# Designing a minibinder for a cupin domain protein

The target is a cupin domain protein from Candidatus Methanofastidiosa.

Target sequence: MPFKNLKDIEEKVIYPGYKAKFIHSENITLAHWTIEEGSSFPEHFHENEQILSVLEGKLELRIGDKTKILKQGEAAIIPPYIAHSGKAIKKTNAIDVFYPLRRDYF

Starting binder sequence: MSKKEREEKEREILERMAEVSRKGAKVSREYLKALKEGPGPDNKKLLEEMRKELRELDRRYQEIFREFIEFMASQ

Structure prediction before any mutation:
Amino acid sequence: MPFKNLKDIEEKVIYPGYKAKFIHSENITLAHWTIEEGSSFPEHFHENEQILSVLEGKLELRIGDKTKILKQGEAAIIPPYIAHSGKAIKKTNAIDVFYPLRRDYF
Amino acid sequence: MSKKEREEKEREILERMAEVSRKGAKVSREYLKALKEGPGPDNKKLLEEMRKELRELDRRYQEIFREFIEFMASQ
């Protein structure tokens, strides 16, 4: 079934303060994040290329040696294997897109 | 499992993930530095070796992460 409704998707806790609903296609994982204010995601990396788009709130994102606070309408590209970390300055809703699939999120 | 025992197990798993992440982030920063120095004959082998190390650390992180998700789901 190609059509998805977020209301039918189970929300998963990925890390304290970081919850997401996932949609996995043949090649891509999409995550719809809800991130609690003040929550930090420790510095990490993965093989997947990632695009993060902030829909609401404020997310401080460090990618390699660069840091920016992203707000509504702003996005970041995280290349494969580049370390990154995040902190929600305000409660944040964001979309992540990963290629290839993030099987660890299944 | 008691609430206290559950919280201790969660913390232990998260700490193991953090340890692997810190090691990987150190290698990742060296990798980014090498990428910025640009392509060259001496650089290609170094980049491939770093990617190999990062893939192994990613694999270790994914194993611990799977443990975390399974634990949280087992309530």

All structures and binding effects described here come from computer prediction, not laboratory measurement.

## A25L/Y31N/R55K

In the starting binder, our current lead, Ala25 rests against the target's Glu43, Tyr31 against its Tyr81 and Ile82, and Arg55 against Tyr81. With A25L/Y31N/R55K, predicted affinity decreases. No reliable binding pose emerges, so the new contacts are unknown. Losing the Tyr31 ring or crowding position 25 could each be responsible.

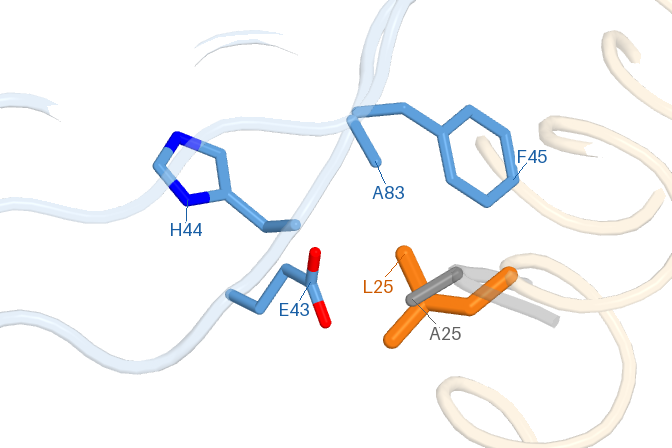
A25L near the target's Glu43 and Ala83, with the old side chain in gray, the new one in orange and target residues in blue. Throughout, dashed lines are the polar contacts of just the one model drawn; the text goes by what most predictions agree on, which may be fewer bonds.

## S21N/G24I/R55L

The binder's Ser21 grazes the target's Glu43 and His44, Gly24 grazes Phe45, and Arg55 lies against Tyr81. The design bearing S21N/G24I/R55L is predicted to bind far worse than the current lead. Its placement on the target is uncertain. Isoleucine may need room that glycine never did, though the other substitutions could also contribute.

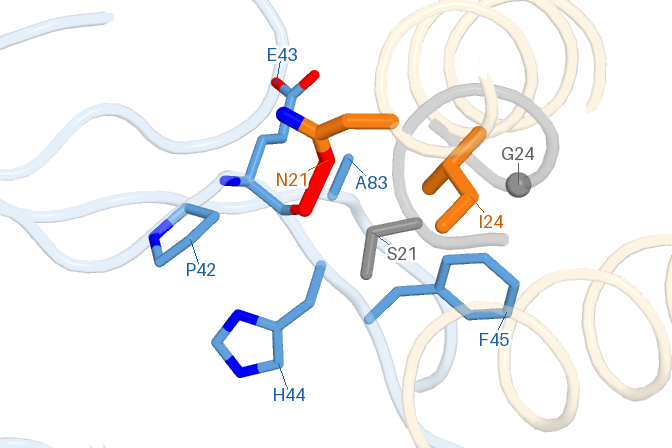
S21N and G24I beside the target's Glu43, His44 and Phe45.

## F65Q

Phe65, on the binder's second helix, sits against the target's Ile14, Asp104 and Tyr105. The predicted result of F65Q is a large improvement, and this design becomes the current lead.

Glutamine keeps the contacts with Asp104 and Tyr105 and forms a hydrogen bond to the backbone of Ile14. Nearby, the binder's Arg66 now reaches Asp104, and its Phe68 settles onto Val13 and Ile14. The site probably suits an amide because it offers a backbone partner that a phenyl ring cannot satisfy.

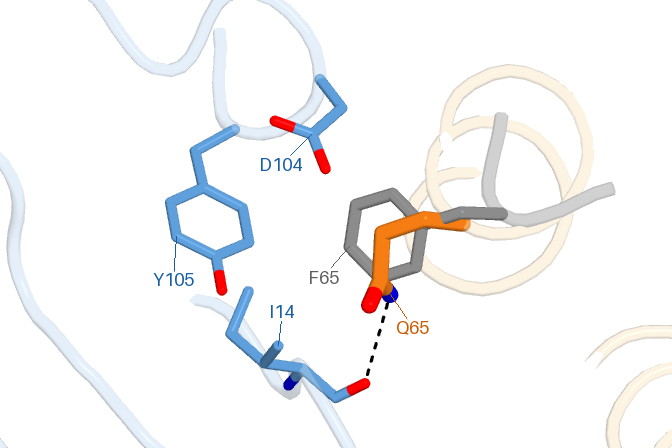
F65Q among the target's Ile14, Asp104 and Tyr105.

## E10V/S28I/R66H

The binder's Glu10 only brushes the target's Pro16, Ser28 hydrogen-bonds to the backbone of Tyr81 and Ala83, and Arg66 leans on Asp104. The computed verdict on E10V/S28I/R66H is reduced binding.

Val10 makes no lasting contact, His66 bonds to the Asp104 backbone, and Ile28 lies against Phe45 without serine's hydrogen bonds. The binder's Ser21 gains a bond to the Glu43 backbone, but Ala25 and Arg29 lose Glu43, and Tyr31 loses Tyr81. A plausible explanation is that the small hydroxyl at position 28 helps seat the first helix.

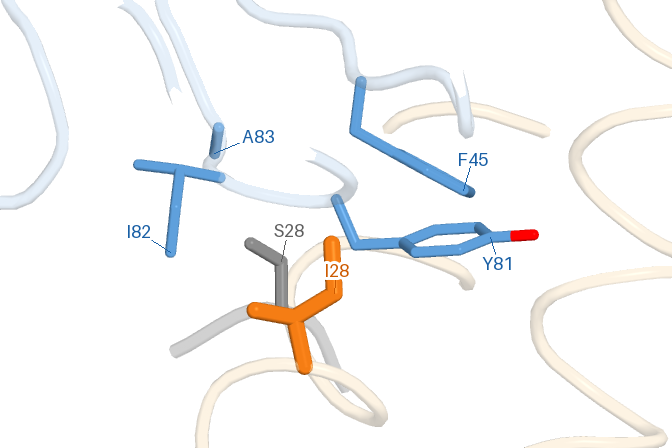
S28I next to the target's Phe45, Tyr81, Ile82 and Ala83.

## F68Y

The binder's Phe68 covers the target's Val13, Ile14 and Tyr15. With F68Y, predicted affinity stays about the same, and the current lead keeps phenylalanine. Tyrosine touches the same residues, suggesting that the ring does the work and the hydroxyl adds little.

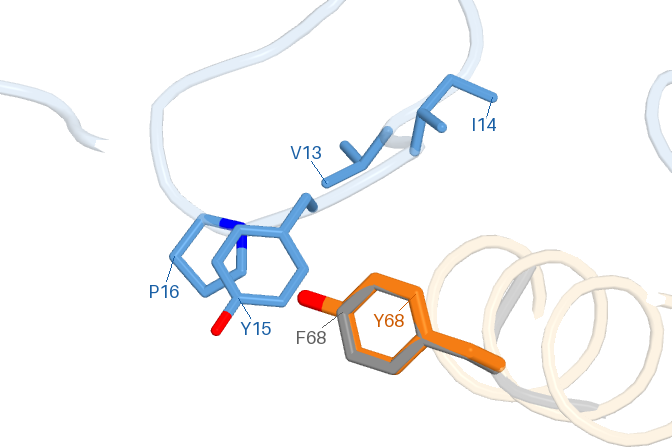
F68Y along the target's Val13, Ile14, Tyr15 and Pro16.

## L14F/K36W/Q65F

The binder's Leu14 rests on the target's Tyr15 and Pro16, Lys36 forms a salt bridge with Asp65, and Gln65 bonds to the Ile14 backbone. The design carrying L14F/K36W/Q65F is expected to hold the target far less well than the current lead.

The prediction settles on no dependable pose. Restoring Phe65 undoes the earlier gain, and tryptophan cannot form a salt bridge, so both are likely costs. The effect of Phe14 cannot be separated from theirs.

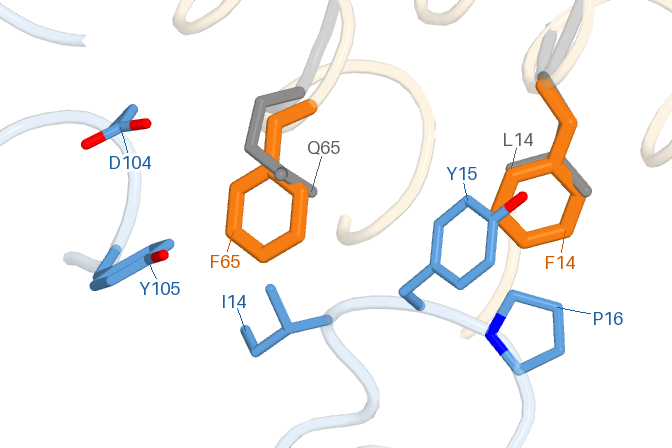
Q65F and L14F, laid onto the earlier design's pose, near the target's Ile14, Tyr15, Pro16, Asp104 and Tyr105.

## A25V

Ala25, on the binder's first helix, touches the target's Glu43. A25V comes out as a predicted improvement and joins F65Q in the current lead.

Valine keeps the Glu43 contact and also reaches Ala83, probably filling a small gap between the proteins. Leucine here was part of a design that fared worse, which may indicate a size limit, although it was never tried alone.

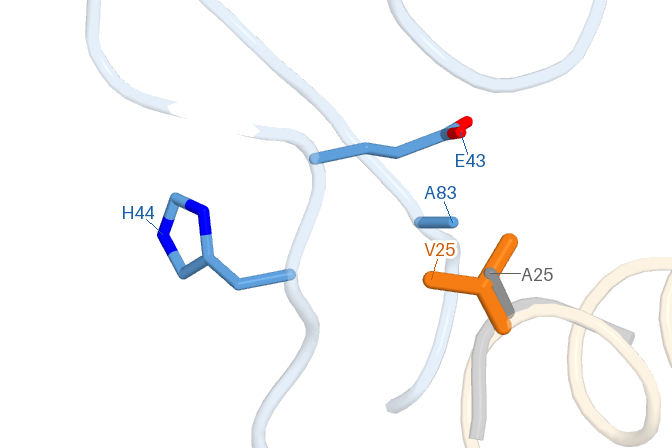
A25V beside the target's Glu43, His44 and Ala83.

## S21Y

The binder's Ser21 lightly touches the target's Glu43, His44 and Phe45. For S21Y, the modelled verdict is weaker binding. The new ring lies against Pro42 and His44, so the contacts alone do not explain the decline. Tyrosine may simply be awkward to fit this close to the target's backbone.

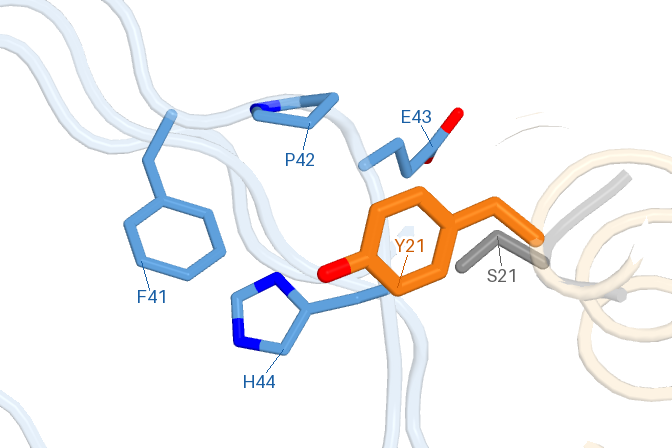
S21Y near the target's Phe41, Pro42, Glu43 and His44.

## E10R/Q62R/F68I

The binder's Glu10 skims the target's Pro16, Gln62 rests on Asp104, and Phe68 spans Val13 through Tyr15. With E10R/Q62R/F68I, affinity is predicted to fall sharply.

Arg10 remains peripheral. Arg62 gains a hydrogen bond to Asn48 and a salt bridge with Asp104, though it also presses against the target's positively charged Arg102. Ile68 only grazes Ile14, and the binder's Gln65 loses both its backbone bond and its Asp104 contact. Removing the ring at position 68 may loosen this end of the helix more than the new contacts can offset.

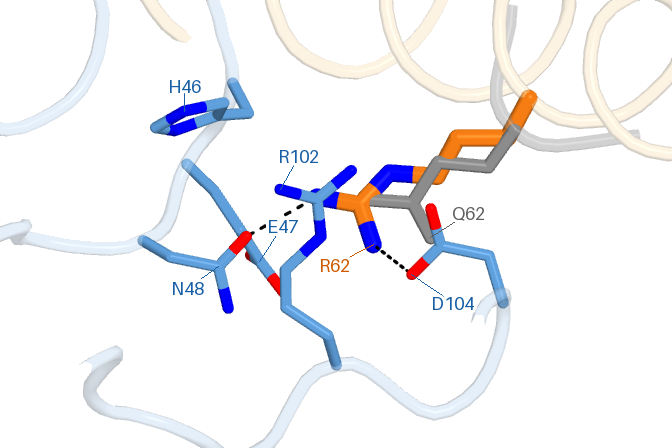
Q62R among the target's Asn48, Arg102 and Asp104.

## G24K

The binder's Gly24 makes only glancing contact with the target's Phe45. The G24K design is predicted to bind much more weakly than the current lead.

Lysine lies against Phe45 and bonds to its backbone. Elsewhere, however, the binder's Val25 loses Ala83, Tyr31 loses Ile82, and Lys36 loses its salt bridge with Asp65. The long side chain seems to wedge the first helix out of place, which would also fit the earlier result with Ile24.

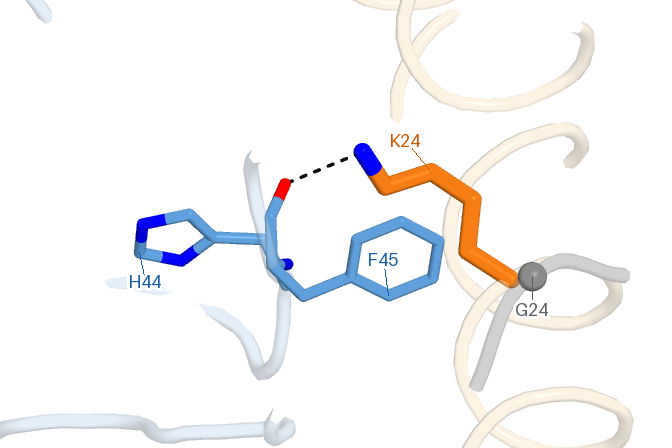
G24K beside the target's His44 and Phe45.

## L57H

Leu57, on the binder's second helix, lies against the target's Phe45. In the prediction, L57H is a neutral change, and it is not carried forward. Histidine also touches Phe45, as the binder's Ser28 now does, while Ile69 loses the target's Lys12. Position 57 apparently accepts a polar ring as readily as leucine.

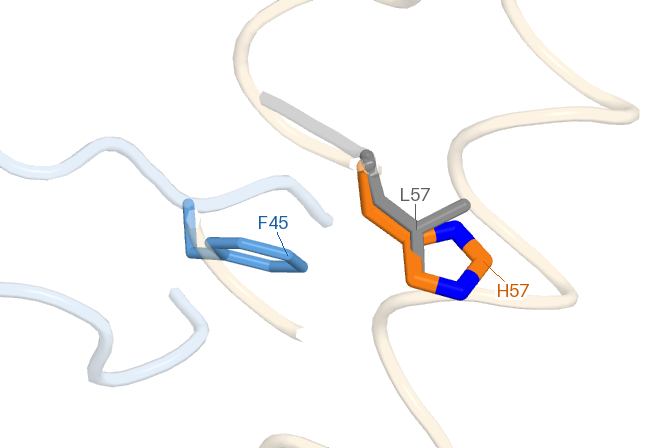
L57H next to the target's Phe45.

## E10L/L14V/L54F

The binder's Glu10 lies just within reach of the target's Pro16, Leu14 contacts Tyr15 and Pro16, and Leu54 touches Phe45 and Tyr81. The computed verdict on E10L/L14V/L54F is greatly reduced binding.

Leu10 finds no steady partner, Val14 keeps only Tyr15, and Phe54 retains both aromatic neighbors. The binder's Met17 picks up Tyr15, while Ile69 loses Lys12. Lost coverage of Pro16 or crowding at position 54 could contribute, but these contacts do not clearly account for so large a drop.

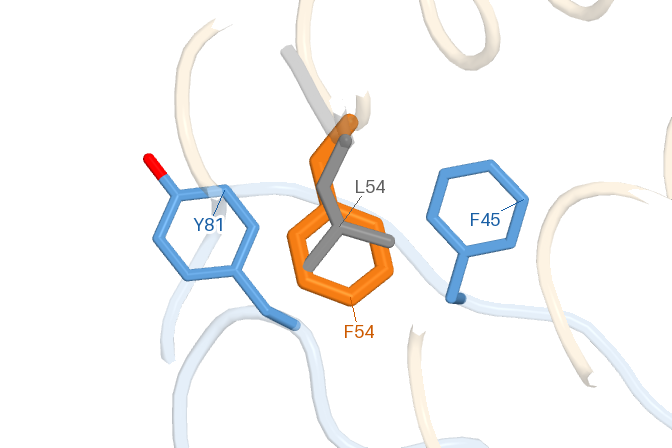
L54F with the target's Phe45 and Tyr81.

## S21Y/Y31L/L54W

The binder's Ser21 sits at the fringe of the target's Glu43 to Phe45 stretch, Tyr31 lies on Tyr81 and Ile82, and Leu54 meets Phe45 and Tyr81. With S21Y/Y31L/L54W, predicted affinity drops steeply.

No trustworthy pose is found. Tyr21 was already unfavorable alone, and the other substitutions repeat themes from earlier declines: removing the ring at position 31 and enlarging position 54.

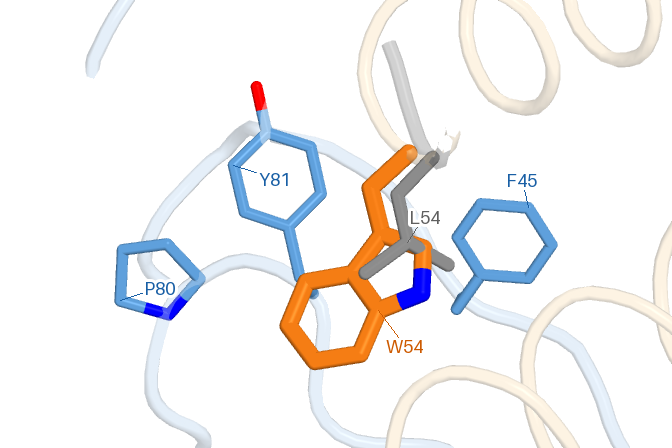
L54W, laid onto the earlier design's pose, near the target's Phe45, Pro80 and Tyr81.

## E15G/L57Y/Q62K

The binder's Glu15 has no steady contact with the target, Leu57 touches its Phe45, and Gln62 touches its Asp104. The design bearing E15G/L57Y/Q62K is predicted to bind better and becomes the current lead, with all three substitutions retained.

Gly15 stays out of the interface, and Tyr57 rests on Phe45, which the binder's Ser28 now touches too. Lys62 hydrogen-bonds to Asn48 and lies against Asp104 and Arg102, despite sharing the latter's charge. Aromatic contact at position 57 and longer reach at position 62 could both help, but neither is tested alone. Arg62 made similar contacts in a design that fared far worse, so those contacts do not guarantee a gain.

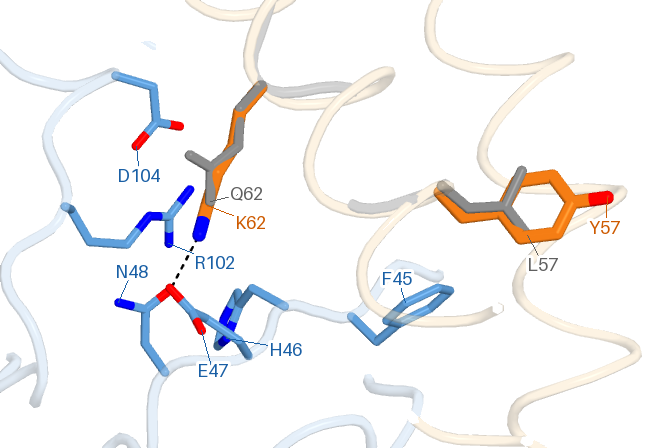
Q62K and L57Y near the target's Phe45, Asn48, Arg102 and Asp104.

## Y61N

The binder's Tyr61 rests against the target's His44. Y61N amounts to a neutral change in predicted binding, so tyrosine stays. The shorter asparagine makes no consistent contact with the target, suggesting that the ring contributes little here.

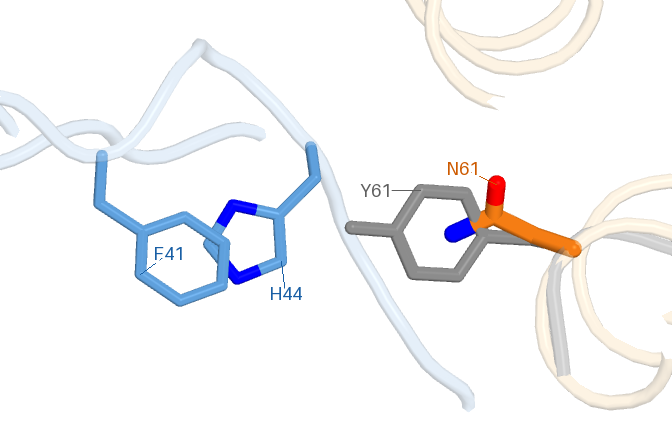
Y61N near the target's Phe41 and His44.

## R51G

The binder's Arg51 lies along the target's Tyr81. The modelled verdict on R51G is essentially unchanged binding, and the current lead stands. Glycine gives up the contact, and the binder's Asp58 loses its hydrogen bond to the Glu47 backbone. Both seem dispensable, perhaps because other binder residues still surround Tyr81.

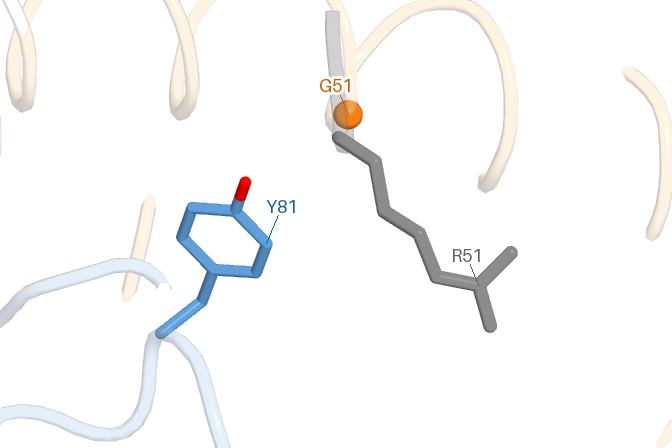
R51G beside the target's Tyr81.

## R55E

The binder's Arg55 also flanks the target's Tyr81. With R55E, affinity is expected to hold roughly steady, and arginine is kept. Glutamate still touches the ring despite the reversed charge, so the contact probably relies on the side chain's carbon stem. This tolerance hints that the earlier designs with Lys55 and Leu55 suffered mainly from their other substitutions.

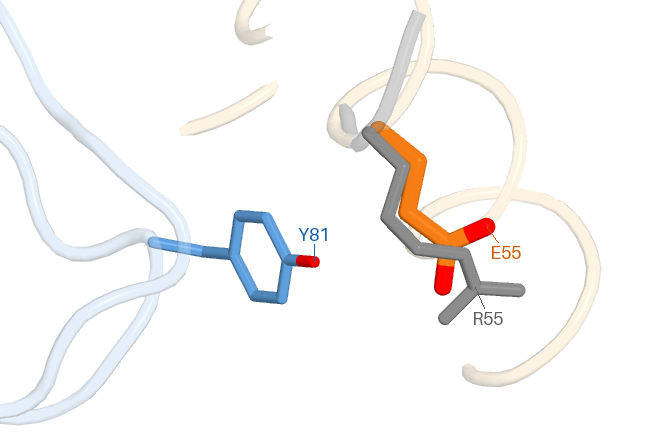
R55E beside the target's Tyr81.

## What this target wants from a binder

The best design overall carries E15G/A25V/L57Y/Q62K/F65Q. It has a confidently modelled interface and is predicted to bind far better than the starting binder.

Final binder sequence: MSKKEREEKEREILGRMAEVSRKGVKVSREYLKALKEGPGPDNKKLLEEMRKELREYDRRYKEIQREFIEFMASQ

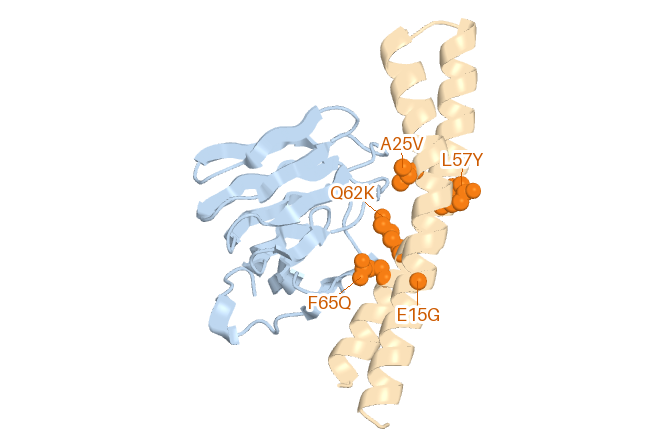
The final complex, with the target in pale blue, the binder in pale orange and side chains that differ from the start as orange spheres.

On the binder's second helix, the predictions most clearly favor glutamine over phenylalanine at position 65, where it can bond to the target's Ile14 backbone. At position 68, either phenylalanine or tyrosine serves to cover the target's Val13 to Tyr15. Tyr57 against Phe45 and Lys62 reaching Asn48 are favored only as part of a group with Gly15.

On the first helix, the predictions favor a close fit: glycine at position 24, serine over tyrosine at 21, and valine at 25 to reach the target's Glu43 and Ala83. Evidence from combined substitutions also supports keeping the binder's Ser28 for its backbone hydrogen bonds, Tyr31 on Tyr81 and Ile82, Lys36 paired with Asp65, and leucines at 14 and 54.

Binder positions 51, 55 and 61 touch the target yet tolerate the single substitutions tried, as does 57 with histidine. The main things the predictions argue against are bulk at positions 21 and 24 and, less certainly, bulk at 28 and 54 or the loss of the rings at 31 and 68. A larger side chain can gain a local contact while displacing others, so each substitution is best judged across the whole interface.